# Editing a minibinder against an archaeal dCTP deaminase

A binder at this site on dCTP deaminase, from an unclassified Diapherotrites archaeon, faced a mixed chemical problem: covering nonpolar side chains while satisfying the charges and exposed backbone among them. No binding measurements inform this account; every structure and effect is a prediction.

Target sequence: MAVLSDRDLKKAIKEKDLEVSGIKMEEIFCSSIDLYLGNKFRVFKNSEISHIDVSKGVPENFTELIEIEDGKKFVVHPRELILAVTKEFIKIPNHLAGRLDGRSSLGRIGLLVHSTASAFDPGFEGNPTLEISNISKIPIIIRPGIKIARLTLDTLTSECDTPYSKKQGAKYFGNTGPENSKIEKD

Starting binder, 70 residues: MKKLTPEQEKARKEDWKKFKAFVKVDDPDVSEERLEALGDEFFTKVYPKAWEEDVEYEIGKYLRQLQLNQ

Predicted structure:
Amino acid sequence: MAVLSDRDLKKAIKEKDLEVSGIKMEEIFCSSIDLYLGNKFRVFKNSEISHIDVSKGVPENFTELIEIEDGKKFVVHPRELILAVTKEFIKIPNHLAGRLDGRSSLGRIGLLVHSTASAFDPGFEGNPTLEISNISKIPIIIRPGIKIARLTLDTLTSECDTPYSKKQGAKYFGNTGPENSKIEKD
Amino acid sequence: MKKLTPEQEKARKEDWKKFKAFVKVDDPDVSEERLEALGDEFFTKVYPKAWEEDVEYEIGKYLRQLQLNQ
Repeated sequence: MAVLSDRDLKKAIKEKDLEVSGIKMEEIFCSSIDLYLGNKFRVFKNSEISHIDVSKGVPENFTELIEIEDGKKFVVHPRELILAVTKEFIKIPNHLAGRLDGRSSLGRIGLLVHSTASAFDPGFEGNPTLEISNISKIPIIIRPGIKIARLTLDTLTSECDTPYSKKQGAKYFGNTGPENSKIEKD
Repeated sequence: MKKLTPEQEKARKEDWKKFKAFVKVDDPDVSEERLEALGDEFFTKVYPKAWEEDVEYEIGKYLRQLQLNQ
């Protein structure tokens, strides 16, 4: 099992084995692909509920979608969690698994960017969902189109028998925007 | 209305400064009149005890809710 180098990543994209929408070859270097922040966000309406029982799920209005025009800002307030997506739509072939990591330069100012599906299964397609937390005591301004994360791809020792698109309970397959939690479908 | 101790008045004064700064991050063009009205609402209805911890979180929560109610 090995991480694809920039050479391998470029080849996979050119051969349409790996799809990353709108990607430019100069965004691929070393062993990763730089991904950019999309314009769709979900914020939480925490003041209207007192708790979440994970066995019962969340109400449909637990979050609200906010769409930002190009060039506009989105403010992540102190200790706020938001959901966002990458600008890029990705499609991972059945012989690769993906990983998505936040940027250290953002982490150093207290903006933590995580994707809990940090191991994107073979066969995944969609705009990766980002869980973004401002753990600092000051507002942090972000804008659609900034570099937000890095995608790396690993080879599998054999092709996946049950790719994500065929997995029972593939809750987030094909999503282009950030979705509410579907914990109740476990 | 309770009289504030000198320490409580200092804390409320600092919280007002933070509130105004945070509002201006969200809305750089906010008028002084609207800024004062928002602060009056926040400190009388949402966060009446200016000496409590975590004011930064409470300001951010208020401003997000304000955004969503529009």

In the starting model, the binder's first helix brought Phe22, Val25 and Asp26 against a target surface that included Lys73, Val75, His77, Pro78, Pro139 and Ile141. Its third helix ran from the target's Arg79 and Lys137, past His77 and Glu80, to Val43 and Glu64.

All edits were to the binder. Each variant was built on and compared with the reference, the best design up to that point.

## Glu36 to Lys

Glu36, in the second helix, had no lasting contact with the target. Reversing its charge left the score essentially unchanged, and the starting design remained the reference. Lysine found no partner either, suggesting that charge mattered little this far from the interface.

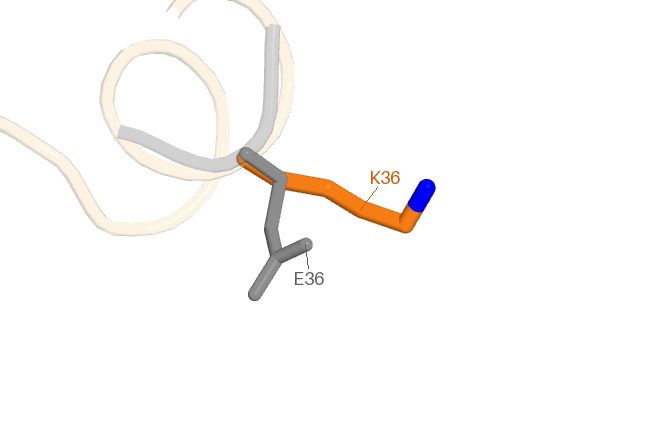
Glu36 to Lys, with no target residue near enough to draw; close-ups show old side chains in gray, new ones in orange and target residues in blue. Each close-up shows one of several predicted models, with close polar atoms joined by dashes; the text counts only contacts that most of the models share.

## Tyr57 to Glu

Tyr57, in the third helix, lay against the target's Arg79. With glutamate there, the modelled interaction got stronger, and the edit was carried forward. Glu57 rested against the same arginine. No salt bridge appeared in this model, but a negative side chain probably complemented the positive charge better than a neutral ring had.

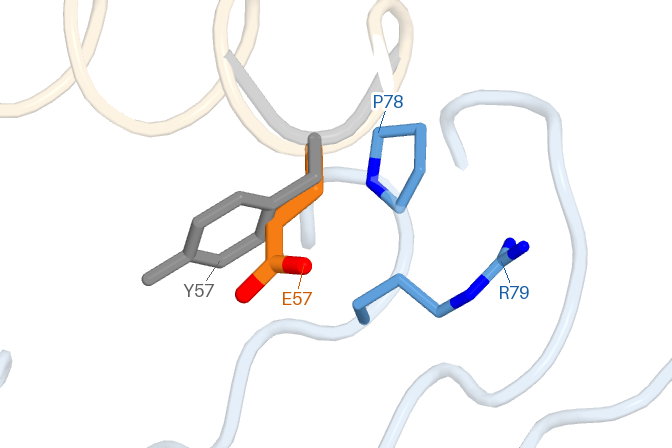
Tyr57 to Glu, with the target's Pro78 and Arg79.

## Asp15 to Phe

Asp15 sat in the first helix without steadily engaging the target. The phenylalanine variant scored below the reference and was dropped. The ring gained no stable contact, so the interface offered no explanation.

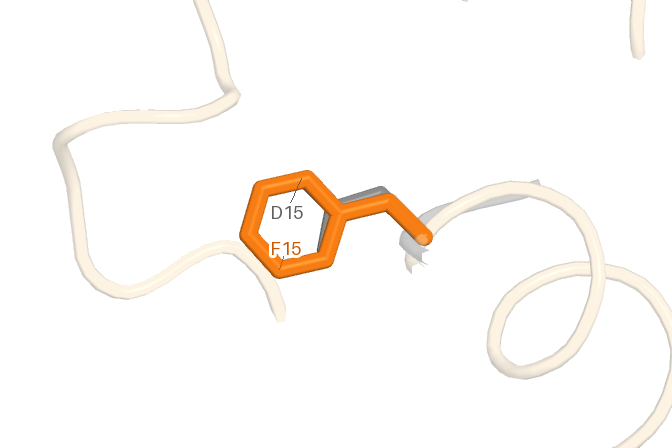
Asp15 to Phe, with no target residue near enough to draw.

## Pro28 to Glu

Pro28, in the loop after the first helix, only grazed the target's Lys73. The variant scored level with the reference and was not kept. Glutamate's contact was just as marginal: an opposite charge nearby did not guarantee a salt bridge.

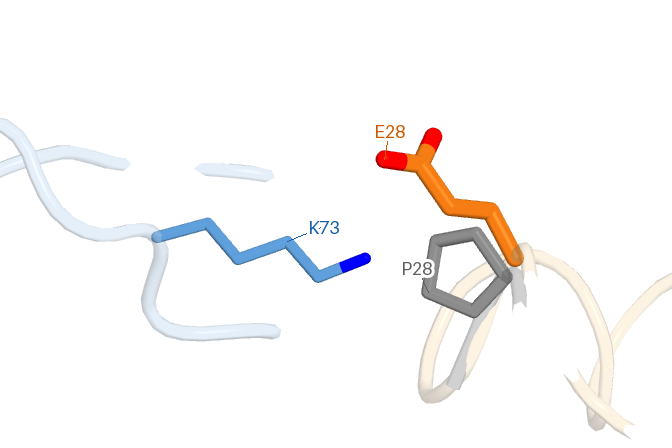
Pro28 to Glu, beside the target's Lys73.

## Phe22 to Tyr and Val25 to Leu

In the first helix, Phe22 covered the target's Pro78 and Pro139, while Val25 met its Val75, Pro139 and Ile141. Enlarging both made the modelled interaction weaker, and the pair was discarded.

Tyr22 kept both prolines and hydrogen-bonded to the target's Lys137 backbone. Leu25 made a backbone hydrogen bond to Lys73 but lost Val75. Elsewhere, the binder's Leu63 settled against target His77, while its Asp26 and Gly60 lost backbone hydrogen bonds to Lys73 and His77, respectively. The added bulk may have shifted the binder, though neither edit could be blamed individually.

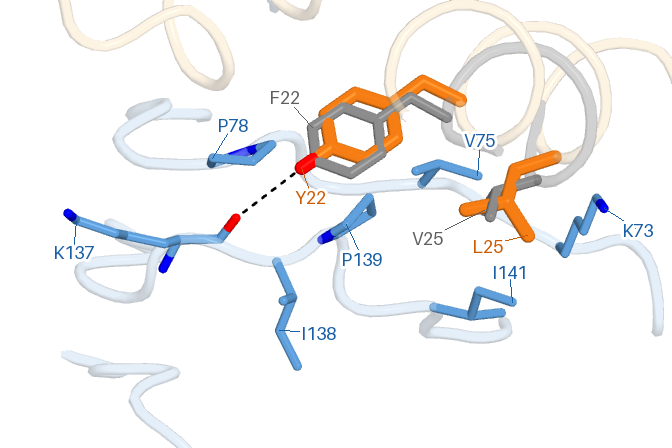
Phe22 to Tyr and Val25 to Leu, with target residues including Lys73, Val75, Pro78, Lys137 and Pro139.

## Glu56 to Asp and Arg64 to His

Both positions lay in the third helix. Glu56 rested against the target's Pro78 and Lys137. Arg64 lay across its Val43, Phe74 and His77, hydrogen-bonded to its Val75 backbone and formed a salt bridge with its Glu80. The variant scored far below the reference and was rejected. It could not be placed reliably on the target; both side chains had lost reach, but their effects were inseparable here.

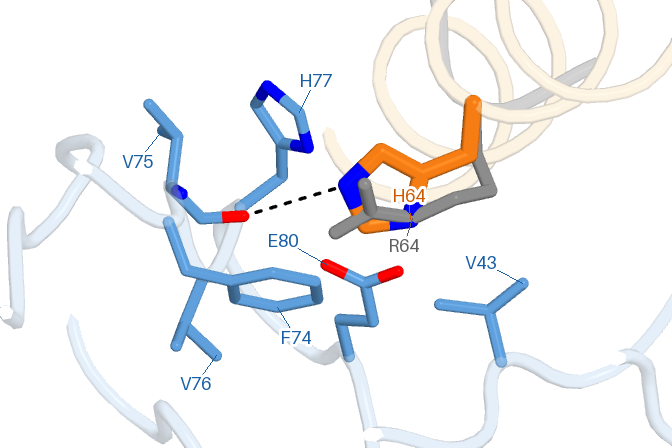
Arg64 to His in the double variant, with target residues including Val43, Val75, His77 and Glu80.

## Arg64 to His

This variant replaced only the arginine that linked the target's Val75 backbone and Glu80. The modelled interaction again got much weaker, and the reference stood. No dependable arrangement emerged, so this edit sufficed for the loss. Histidine, shorter and mostly neutral, presumably could not serve both polar partners.

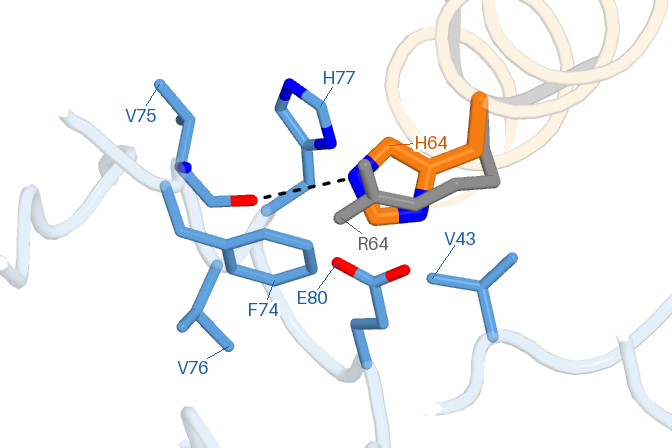
Arg64 to His alone, with target residues including Val43, Val75, His77 and Glu80.

## Phe22 to Ser and Arg64 to Gln

These edits removed the ring covering the target's two prolines and the charge paired with its Glu80. The score fell far below the reference, and neither was retained. The binder's position became uncertain. Serine offers little nonpolar surface and glutamine cannot form a salt bridge, so either might have contributed.

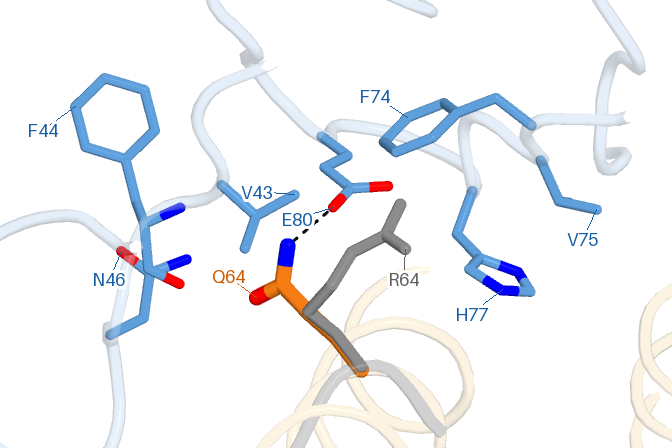
Arg64 to Gln, with target residues including Val43, Phe74, Val75, His77 and Glu80.

## Gln67 to Arg

Gln67, in the third helix, just brushed the target's Ile66. Arginine scored below the reference and was set aside.

Arg67 did reach the target's Val43 and Ile66 and formed a salt bridge with Glu80. The binder also gained a Glu57 salt bridge to Arg79, and contacts from Leu63 to His77 and Arg64 to Glu80. However, its Asp26 and Gly60 lost their hold on His77, and its Glu56 left Pro78. The rearrangement apparently cost more than the additions supplied.

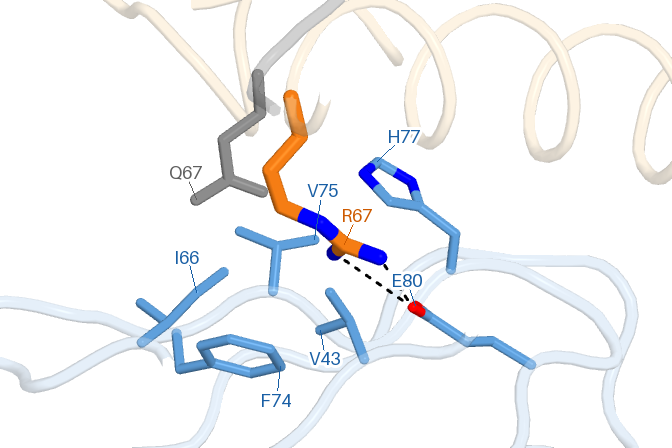
Gln67 to Arg, with target residues including Val43, Ile66 and Glu80.

## Leu63 to Lys

Leu63, also in the third helix, made only glancing contact with the target's His77. Lysine made the modelled interaction much weaker and was rejected. No trustworthy complex resulted. So small a contact did not explain the loss, although a charge may have been poorly accommodated beside the histidine.

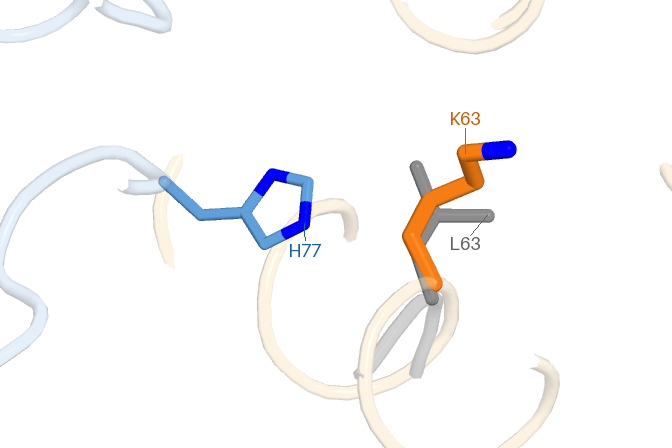
Leu63 to Lys, beside the target's His77.

## Glu56 to Tyr

Glu56 lay against the target's Pro78 and its positively charged Lys137. The tyrosine variant scored far below the reference and went no further. Its placement was unresolved; the ring may have crowded the proline or forfeited a useful attraction to the lysine.

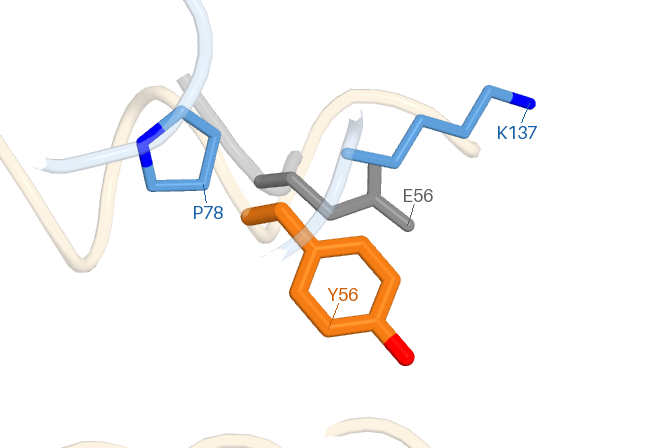
Glu56 to Tyr, with the target's Pro78 and Lys137.

## Arg64 to Ile

A branched hydrocarbon replaced the arginine that spanned the target's Val43, Phe74, Val75, His77 and Glu80. The modelled interaction got weaker, and arginine stayed.

The binder still had a defined position, with Ile64 against the target's His77 and Glu80, but both of arginine's polar bonds were gone. The binder's Gly60 also lost its hydrogen bond, although Glu57 gained a salt bridge to target Arg79 and Leu63 met His77. Nonpolar contact seemingly could not replace the polar bonds; why isoleucine fared better than histidine was unclear.

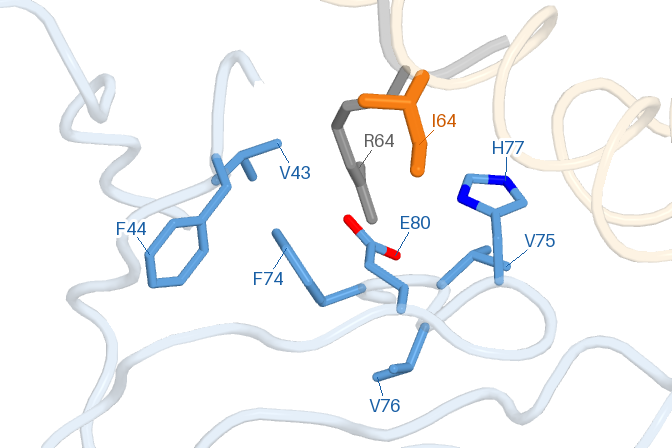
Arg64 to Ile, with target residues including Val43, Val75, His77 and Glu80.

## Trp51 to Ser

Trp51, in the loop before the third helix, had no persistent target contact. Serine scored above the reference and joined Glu57 in the new one. It made no steady contact either, so any benefit was presumably indirect, perhaps through the loop's shape.

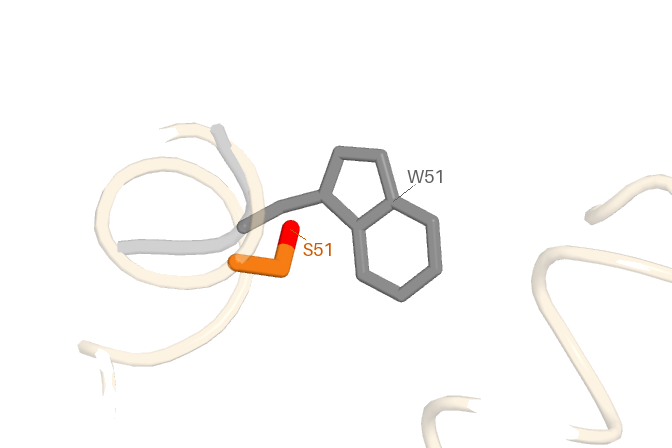
Trp51 to Ser, with no target residue near enough to draw.

## Arg12 to Lys and Glu52 to Pro

Neither Arg12, in the first helix, nor Glu52, at the start of the third, steadily touched the target. The modelled interaction got stronger, and both edits entered the reference. The new residues likewise lacked stable contacts. Proline often suits the first turn of a helix and may have steadied this one, but neither edit was tested alone.

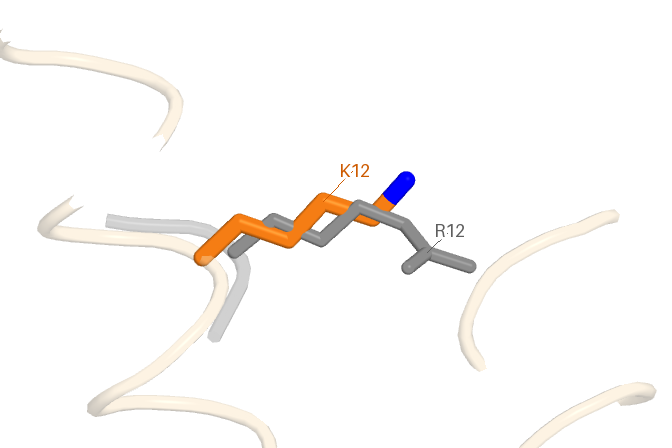
Arg12 to Lys, with no target residue near enough to draw.

## Asp26 to Ser

Asp26, in the first helix, hydrogen-bonded to the target's His77 and made a backbone hydrogen bond with its Lys73. The score hardly moved, and aspartate was retained. Ser26 merely skimmed Lys73, Val75 and His77; the binder's Gly60 lost its bond to His77, while Leu63 moved against that residue. These hydrogen bonds thus seemed dispensable or readily compensated.

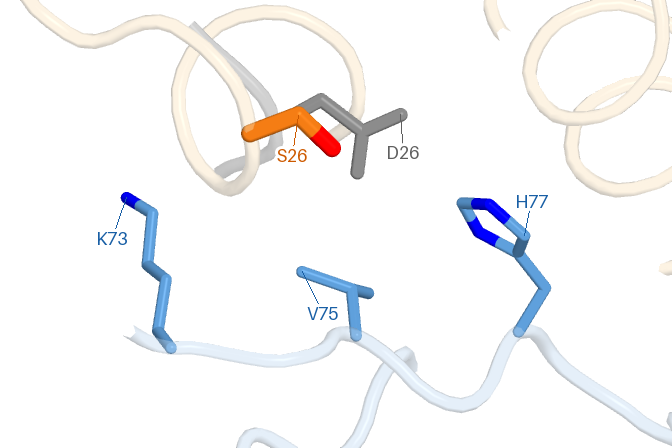
Asp26 to Ser, with the target's Lys73, Val75 and His77.

## Asp26 to Ile and Arg64 to Leu

Asp26 bonded to the target's Lys73 and His77, and Arg64 to its Val75 and Glu80. Making both nonpolar left the variant far below the reference, which was kept. No credible binding arrangement was predicted. The earlier single edits made the arginine's loss the likelier cause, but Ile26 could have contributed.

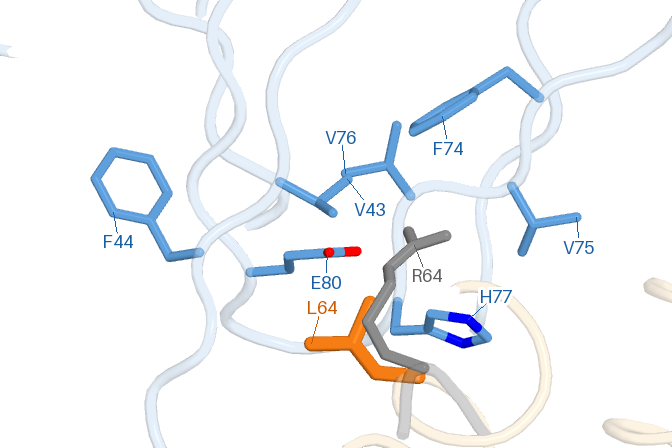
Arg64 to Leu, with target residues including Val43, Val75, His77 and Glu80.

## Phe22 to Arg and Arg64 to Tyr

Phe22 covered the target's Pro78 and Pro139, and Arg64 held its Val75 backbone and Glu80. The modelled interaction got much weaker, and the edits were discarded. The binder again had no reliable position. Charge had arrived at a nonpolar patch and left a salt bridge, and either change could have been responsible.

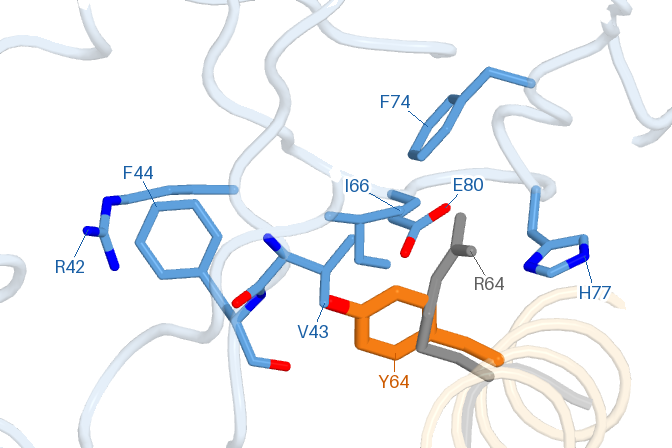
Arg64 to Tyr, laid onto the reference's pose, with target residues including Val43, Phe74, His77 and Glu80.

## The resulting design and the site's preferences

The best design combined Tyr57 to Glu, Trp51 to Ser, Arg12 to Lys and Glu52 to Pro. It scored far above the start, with a confidently predicted interface.

Final binder: MKKLTPEQEKAKKEDWKKFKAFVKVDDPDVSEERLEALGDEFFTKVYPKASPEDVEEEIGKYLRQLQLNQ

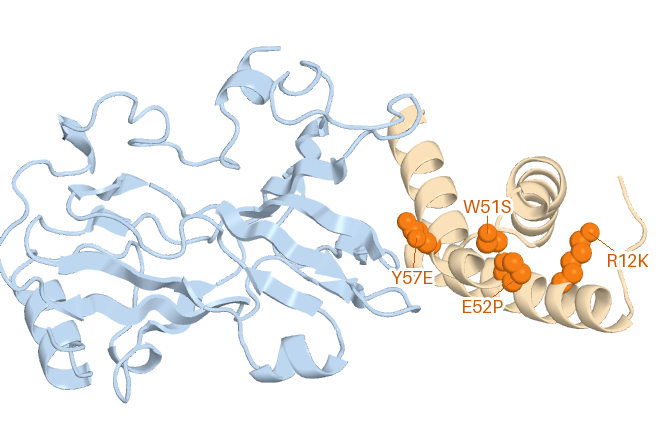
The final complex, with the target in pale blue, the binder in pale orange and changed side chains as orange spheres.

The predictions most clearly favored arginine at binder position 64, long enough to cross the target's Val43 and His77 and bond to Val75 and Glu80. Every variant lacking it scored lower. They also favored acidic residues around the target's Arg79, which in the final model formed salt bridges with the binder's Asp54 and Glu57 and a backbone hydrogen bond with its Glu53.

Nonpolar cover came from binder Phe22 on the target's prolines, Val25 on Val75, Pro139 and Ile141, and Leu68 on Val43 and Glu64, although none was edited alone. Binder Glu56 suited the target's Pro78 and Lys137, Gly60 allowed a close backbone approach to His77, and position 26 accepted aspartate or serine.

Away from the interface, the predictions favored Ser51 and the pairing of Lys12 with Pro52, but not Phe15. At the interface, they argued against Tyr56, Lys63, Arg67 and enlarging positions 22 and 25 together, preferring the existing fit to added contacts that disturbed it.